Scientist: The target is the Roadblock/LAMTOR2 domain-containing protein from Terrabacteria group bacterium ANGP1.

Target sequence: MKKAREVLGAMVAGTDGVLAAGLIGMDGAPIELLKMEAGFPAENVSQDVVTAAKLLLYMVRKAEGGSFDQLMMSCERFTVLAAMPGLDYCVALFLSSRGNVGKARVQFRRYLPELVNAVDPAAAG

Starting minibinder: MSNEEIAKDLLKVLHVILKRRFGPENIDDIDDAQFKGDDILREYTLTVYYKGRKMSLTVRLKQ

Here is the predicted structure of the unmutated complex.
Amino acid sequence: MKKAREVLGAMVAGTDGVLAAGLIGMDGAPIELLKMEAGFPAENVSQDVVTAAKLLLYMVRKAEGGSFDQLMMSCERFTVLAAMPGLDYCVALFLSSRGNVGKARVQFRRYLPELVNAVDPAAAG
Amino acid sequence: MSNEEIAKDLLKVLHVILKRRFGPENIDDIDDAQFKGDDILREYTLTVYYKGRKMSLTVRLKQ
């Protein structure tokens, strides 16, 4: 996963307002986690992100056999962007509420394929 | 998925998150909810107000 951590680092460096970024296992535990803001409870919020992603994927698949590209959760203090590209992990980018969400979404989409390839090159092809 | 089905799914997810955060014995009905959909982007947002807290959940569906 050293390559995956490097891709996460590049995404963070290219994105303003990042509180944390990570790969999160389906049990809600971080596989890789870059913390930019020490006071942000990234591990706890990651559990909510995975819970939301798993439930939403289940419901969308049940209804029409489809999937989702991206999930975004917002509250007063932060916004998180997430995707579940491999079905066995989530990618999450945690943003301060003061950040530019539009620009962050562009960077998230830009780096996501590279991150998927870094996690599992055989599955990415 | 119809907009009604998407909104119900987003609400179910938010309910689960709220119950996890605040516990089932303290869960009240959501005070207000607003749904916004963009069928071109296939992007759908549910915003809720729960005990004075604003939360939203957005999903972008694959084609």

Colleague: Every structure and binding outcome here is computed rather than measured.

Scientist: How does a round of G52V, S56E, L57H and R60Q alter the starting binder's interaction with the target?

Colleague: The predicted interaction is greatly diminished, and the variant cannot be placed reliably. Gly52 sits in a loop; the others lie on the binder's third strand, which pairs with a target strand. Leu57 rests against the target's Met73, so polar histidine may suit it poorly, but no edit is isolated. The starting design remains our template.

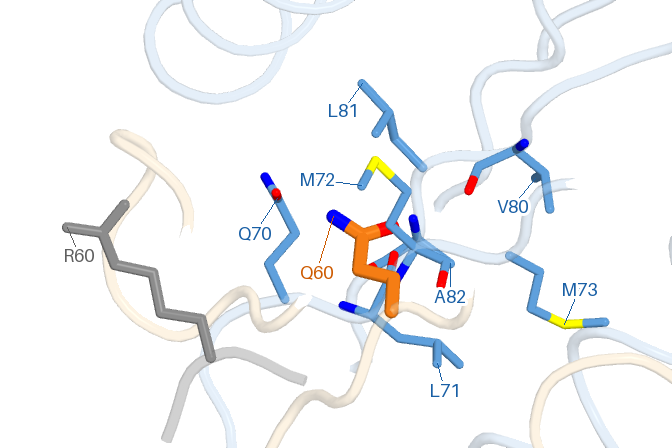
R60Q, with the variant laid onto the earlier pose, near target Gln70, Leu71 and Met72 (old side chain gray, new orange, target blue). These views use one predicted model apiece and draw its polar contacts as dashes; the discussion ignores those that don't recur across predictions.

Scientist: For M1H with E43W, which way does binding move?

Colleague: Downward, in the prediction. The binder's terminal Met1 lies against the target's Val60, Ala63 and Glu64, whereas histidine only grazes Ala63. On the binder's second strand, tryptophan gives up Glu43's salt bridge to the target's Arg105. Either loss could matter.

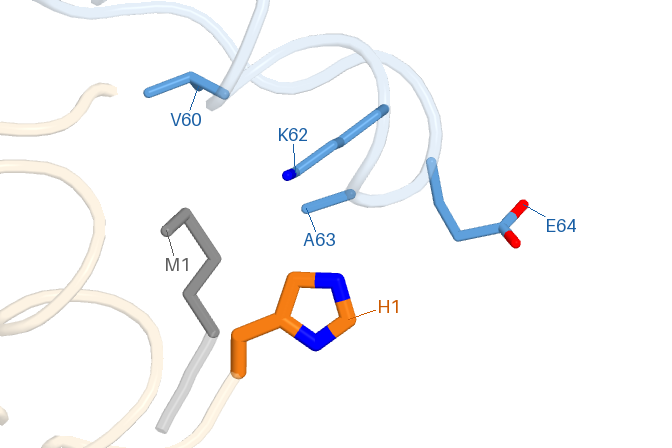
M1H near target Val60, Ala63 and Glu64.

Scientist: Would L10Y, V16I, R20Q and E43A be a gain or a loss?

Colleague: A large predicted loss, with no dependable pose. The first three sit on the binder's first helix, where Arg20 hydrogen-bonds to the target's Gln47 and pairs with its Asp48. Neutral glutamine and alanine cannot keep the salt bridges at 20 and 43, which may contribute.

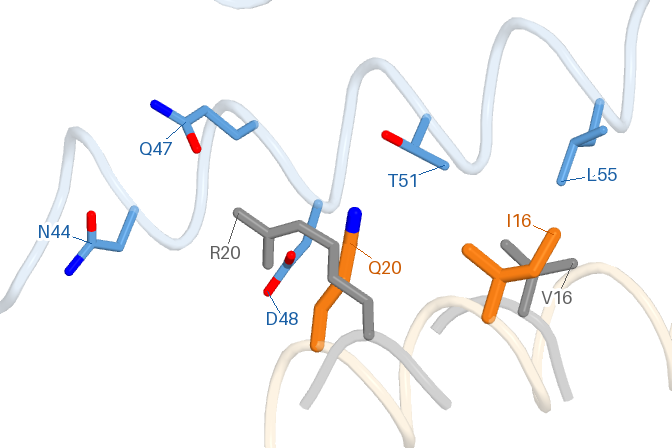
R20Q and V16I near target Gln47, Asp48, Thr51 and Leu55.

Scientist: Do M1V, R20N, R21I and L61F make the binder stickier?

Colleague: No, it is predicted to be far less sticky. Phenylalanine in the binder's tail keeps Leu61's contact with the target's Val60 and adds Phe68, while Val1 retains only Ala63. Both helix arginines lose their salt bridges to the target's Asp48, and Asn20 offers just a hydrogen bond. Losing those charge pairs plausibly outweighs the added packing.

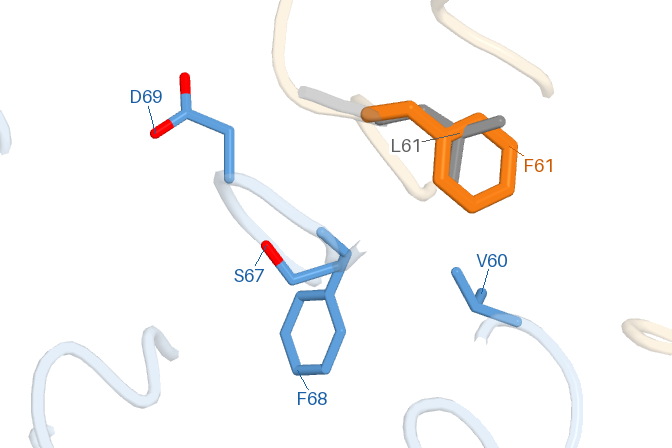
L61F near target Val60 and Phe68.

Scientist: What's the verdict on M1A, R21A, E43R and L61Q?

Colleague: Strongly unfavorable: much weaker predicted binding and no trustworthy pose. Alanine cannot reproduce Arg21's bonds to the target's Asn44 and Asp48, and Arg43 would bring a positive charge toward the target's Arg105. Positions 1 and 61 also give up hydrophobic bulk beside the target's Val60, so there are several suspects.

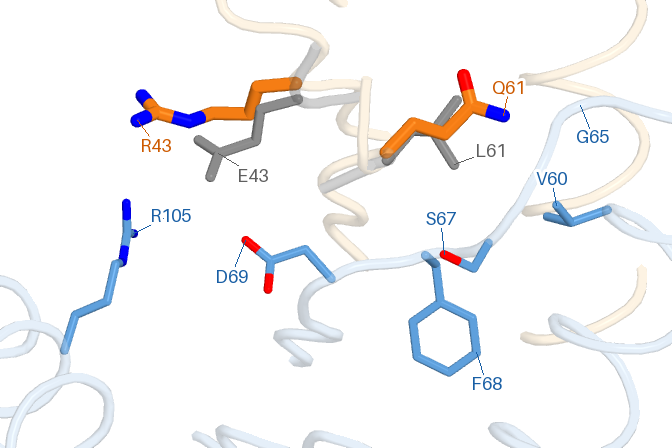
L61Q and E43R with target Val60, Phe68 and Arg105.

Scientist: Are R21K and L61Y likely to strengthen binding?

Colleague: No, they probably weaken it. Lysine keeps the salt bridge to the target's Asp48 but drops the hydrogen bond to Asn44. Tyrosine still meets the target's Val60, while the binder's Val13 loses the target's Leu56. Arginine's branched tip may serve two partners better than lysine can, though tyrosine could equally be responsible.

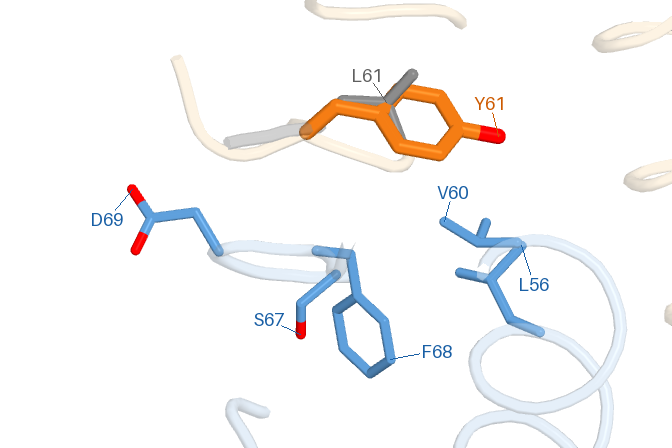
L61Y near target Leu56, Val60 and Phe68.

Scientist: What do L10M, R21P, T58I and R60L do to the interaction?

Colleague: It is sharply diminished in the model. Ile58 and Leu60 preserve the backbone pairing with the target's strand, and leucine removes a positive charge near its Arg105 and Arg109. But neither Met10 nor Pro21 holds a target contact. Proline removes a salt bridge and tends to disrupt helices, so it may mask any benefit elsewhere.

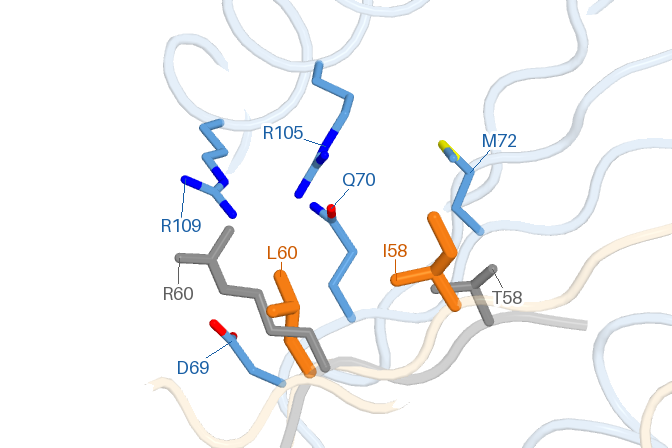
R60L and T58I near target Asp69, Gln70, Met72 and Arg109.

Scientist: In which direction do D9M, L10E, R21W and R60N take binding?

Colleague: Predicted binding goes down. On the binder's helix, Met9 adds the target's Tyr58, Glu10 reaches Met59, and Trp21 finds Val45, Cys75 and Phe78. Asn60 keeps the strand pairing. However, Arg21's salt bridge disappears, as does Arg20's hydrogen bond to the target's Gln47. New nonpolar contacts apparently fail to compensate.

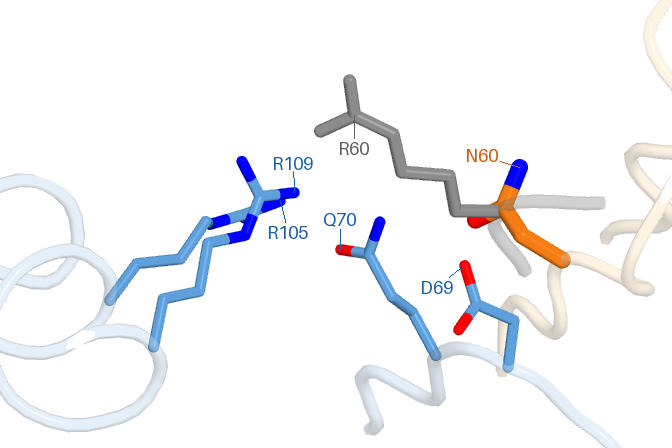
R60N near target Asp69, Gln70, Arg105 and Arg109.

Scientist: Gain or loss for K12Q, L57F, L61A and K62Y?

Colleague: A heavy predicted loss, without a credible pose to explain it. In the template, Lys12 touches the target's Met59, and Lys62 in the tail lies along its Ser67, Phe68 and Asp69. Phenylalanine might crowd the target's Met73, and alanine might leave a gap by Val60.

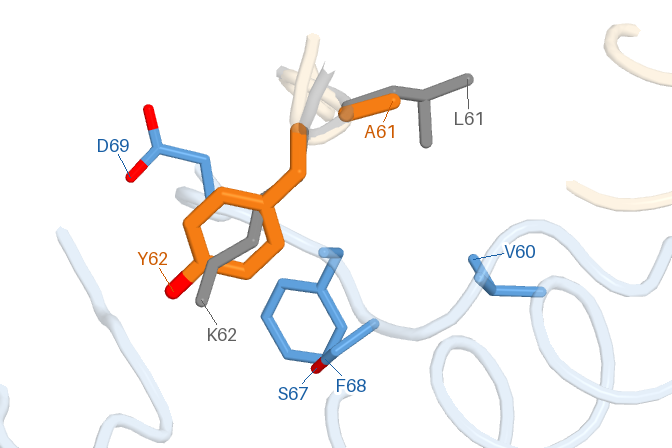
K62Y and L61A near target Val60, Ser67, Phe68 and Asp69.

Scientist: Is the binder stickier with D9F and V13I?

Colleague: Yes, it is predicted to be stickier. Both sit on the binder's first helix, facing a hydrophobic stretch of target helix. Phe9 keeps aspartate's contact with Met59 there and adds Ala63. Ile13 meets the same target residues as valine, Ala52, Leu55, Leu56 and Met59, with one more carbon. Removing a charge and filling space probably suit this surface, though the credit is shared. This becomes the template.

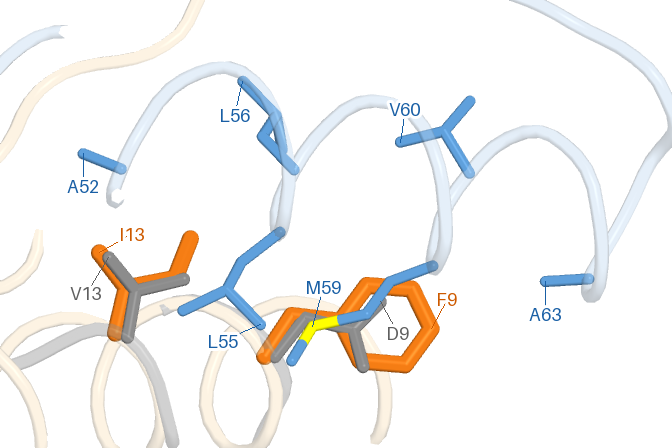
V13I and D9F near target Ala52, Leu55, Leu56, Met59 and Ala63.

Scientist: How do you judge R20E, R53K, L57V and K62L?

Colleague: Very unfavorable, with far weaker binding expected. Glu20 replaces a salt bridge with a like charge beside the target's Asp48, the clearest suspect. The shorter Val57 keeps the target's Met73 but loses Leu71. Lys53, on the same binder strand, picks up the target's Glu76, and Leu62 retains lysine's contacts.

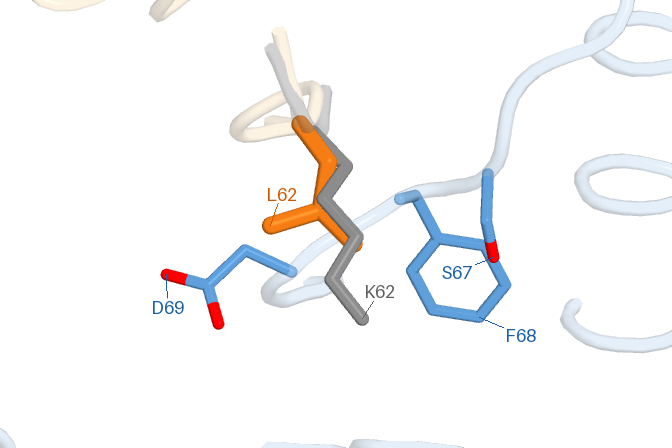
K62L near target Ser67, Phe68 and Asp69.

Scientist: Should we expect stronger binding from R21G, R60E, L61A and K62N?

Colleague: No, probably much weaker. Glu60 forms salt bridges with the target's Arg105 and Arg109, and Asn62 hydrogen-bonds to its Asp69. Yet Gly21 abandons the target's Asn44 and Asp48 and may loosen the binder's helix, while Ala61 no longer reaches the target's Leu56 or Val60. Attractive new bonds don't rescue the combination.

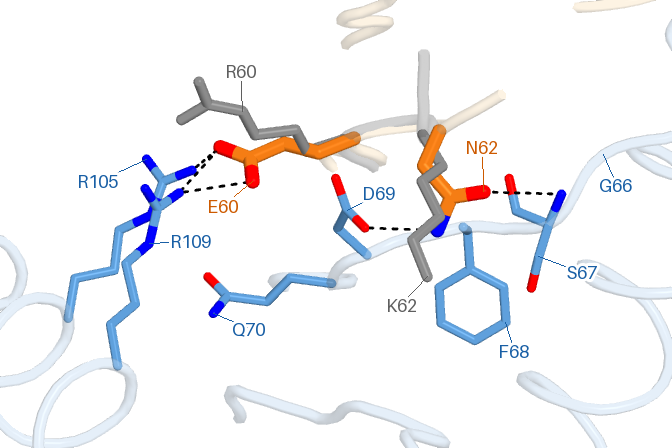
R60E and K62N near target Asp69, Arg105 and Arg109.

Scientist: How is the interaction affected by K54R and L61R?

Colleague: The model has it greatly diminished. Arg54, on the binder's third strand, skims the target much as lysine does. Arg61 lies against the target's Phe68, bringing charge to a largely nonpolar spot that leucine touches lightly. The binder's Arg42 also loses its salt bridge to the target's Glu64. I suspect position 61 more, without proof.

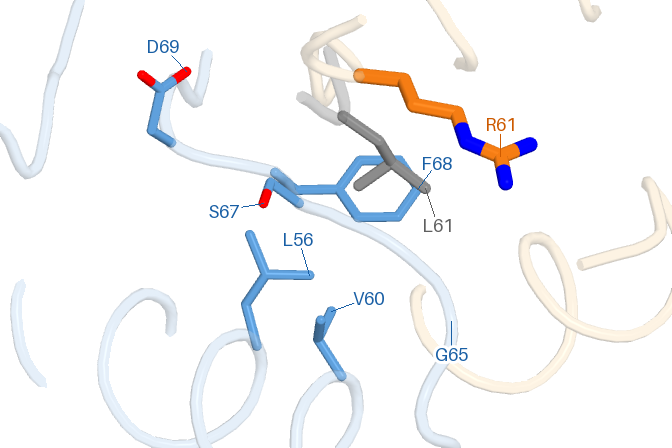
L61R near target Leu56, Val60 and Phe68.

Scientist: Does binding go up or down with F9M, L57I, L61V and K62R?

Colleague: Down, as modelled. Met9 trades the target's Ala63 for Leu56 and Val60, Ile57 keeps leucine's partners, and Val61 retreats from that same Leu56 and Val60. Arg62 gains a salt bridge to the target's Asp69 but leaves Phe68. With gains and losses so mixed, the contacts don't settle why.

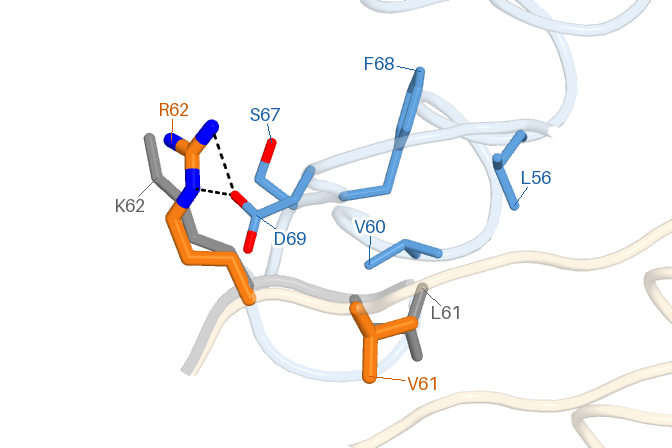
K62R and L61V near target Ser67, Phe68 and Asp69.

Scientist: Would I13S, R20K, R60M and L61N amount to a gain?

Colleague: No, a large predicted loss. Small, polar Ser13 keeps only the target's Leu55 from isoleucine's hydrophobic patch. Lys20, despite its charge, makes no salt bridge to the target's Asp48. Met60 spreads over the target's Gln70, Leu71 and Met72, and Asn61 meets Ser67, but that seemingly cannot offset the helix's losses.

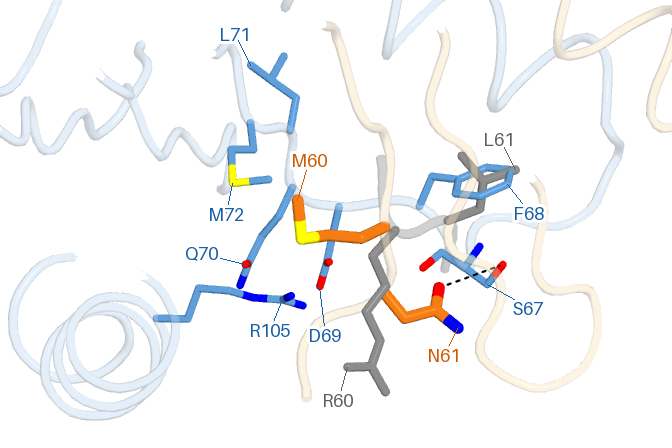
R60M and L61N near target Ser67, Gln70, Leu71 and Met72.

Scientist: Do K12Y, F22K, L46M and R60L add stickiness?

Colleague: Yes, according to the prediction. Tyr12 lies on the target's Leu55, where lysine met Met59. Leu60 keeps the strand pairing, rests against the target's Asp69 and Gln70, and removes the like charge near Arg109. The binder's Arg20 also gains a hydrogen bond to the backbone of the target's Asn44.

Loop position 22 and strand position 46 have no lasting target contact, before or after. Better packing and less repulsion are plausible reasons, but nothing is isolated, and R60L also appeared in a losing round alongside R21P. All four edits enter the template.

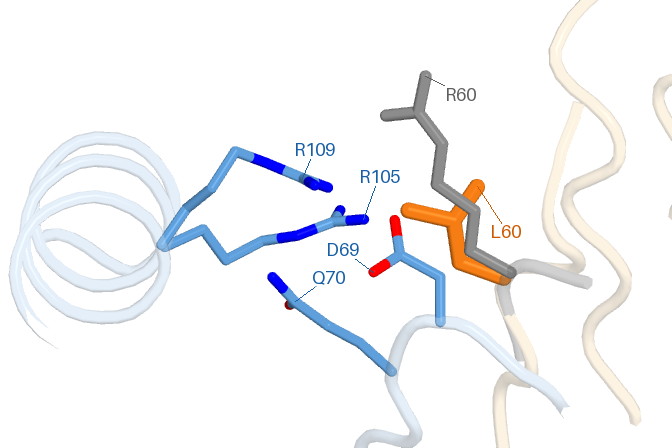
R60L near target Asp69, Gln70, Arg105 and Arg109.

Scientist: And the verdict on I13V with L61R?

Colleague: Unfavorable, with much weaker computed binding. Valine loses isoleucine's contact with the target's Leu56, and Arg61 only brushes the Phe68 that leucine now rests on. The salt bridge between the binder's Arg42 and the target's Glu64 vanishes, as it did with the earlier L61R variant. Both edits may thin the hydrophobic contact.

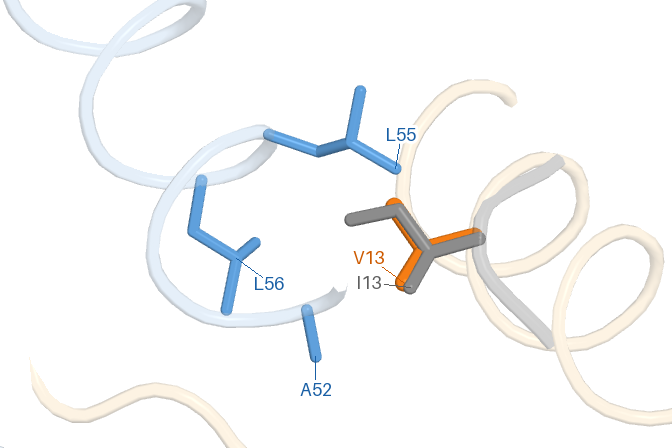
I13V near target Ala52, Leu55 and Leu56.

Scientist: Are F9L and R42Y likely to tighten binding?

Colleague: No, they probably weaken it. Leu9 keeps the target's Met59 but lacks the ring's reach to Leu55. Tyr42, on the binder's second strand, gives up the salt bridge to the target's Glu64 and finds no replacement. Either could account for the decline.

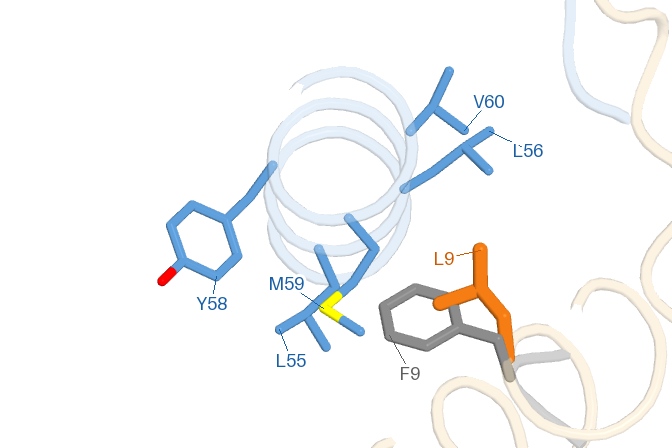
F9L near target Leu55, Leu56 and Met59.

Scientist: How do I13Y and S56V change the interaction?

Colleague: It is predicted to be greatly diminished, with no reliable placement. Tyrosine may be too bulky for isoleucine's seat among the target's Ala52, Leu55 and Leu56. Ser56 bonds to the target's Ser74 through its backbone, which valine could in principle do too, so crowding at 13 is my guess.

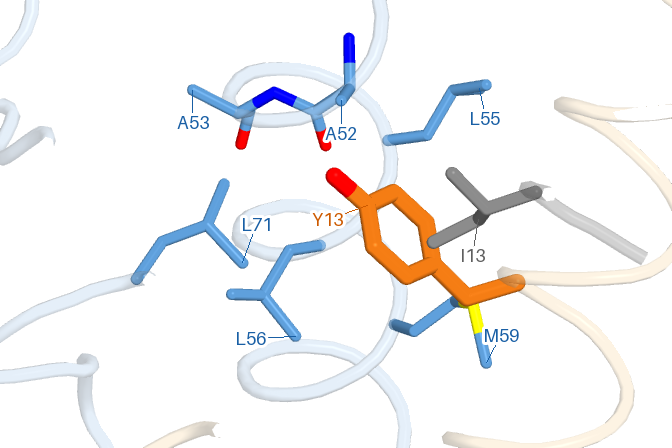
I13Y near target Ala52, Leu55 and Leu56.

Scientist: Which design comes out best overall?

Colleague: The template carrying D9F, K12Y, V13I, F22K, L46M and R60L. It is predicted to bind far better than the start, and its modelled interface is confident.

Its sequence: MSNEEIAKFLLYILHVILKRRKGPENIDDIDDAQFKGDDILREYTMTVYYKGRKMSLTVLLKQ

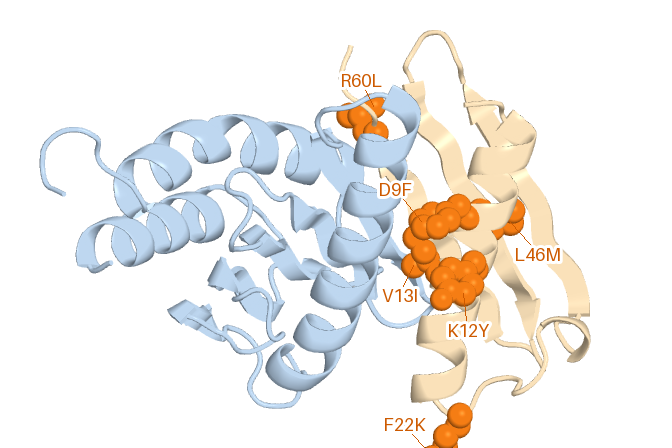
The whole final complex, target pale blue and binder pale orange, with side chains that differ from the start as orange spheres.

Scientist: So what does this target want from a binder?

Colleague: Edits always came in groups, so these preferences are inferences. The predictions favor a hydrophobic helix face against the target's Ala52, Leu55, Leu56 and Met59, with aromatic rings at binder positions 9 and 12 and isoleucine at 13. They also favor arginines at 20 and 21 beside the target's Asp48; every variant replacing either fares worse, even with lysine.

Binder residues 56, 58 and 60 pair through their backbones with the target's strand, while Leu57, Val59 and Leu61 supply nonpolar contacts with its Met73, Leu56 and Phe68. The best design has uncharged leucine at 60, and keeps Arg42 and Glu43 opposite the target's Glu64 and Arg105.

The predictions argue against an acid facing the target's Asp48, proline or glycine at binder position 21, a much smaller or larger side chain at 13, and replacing Leu61, especially with arginine.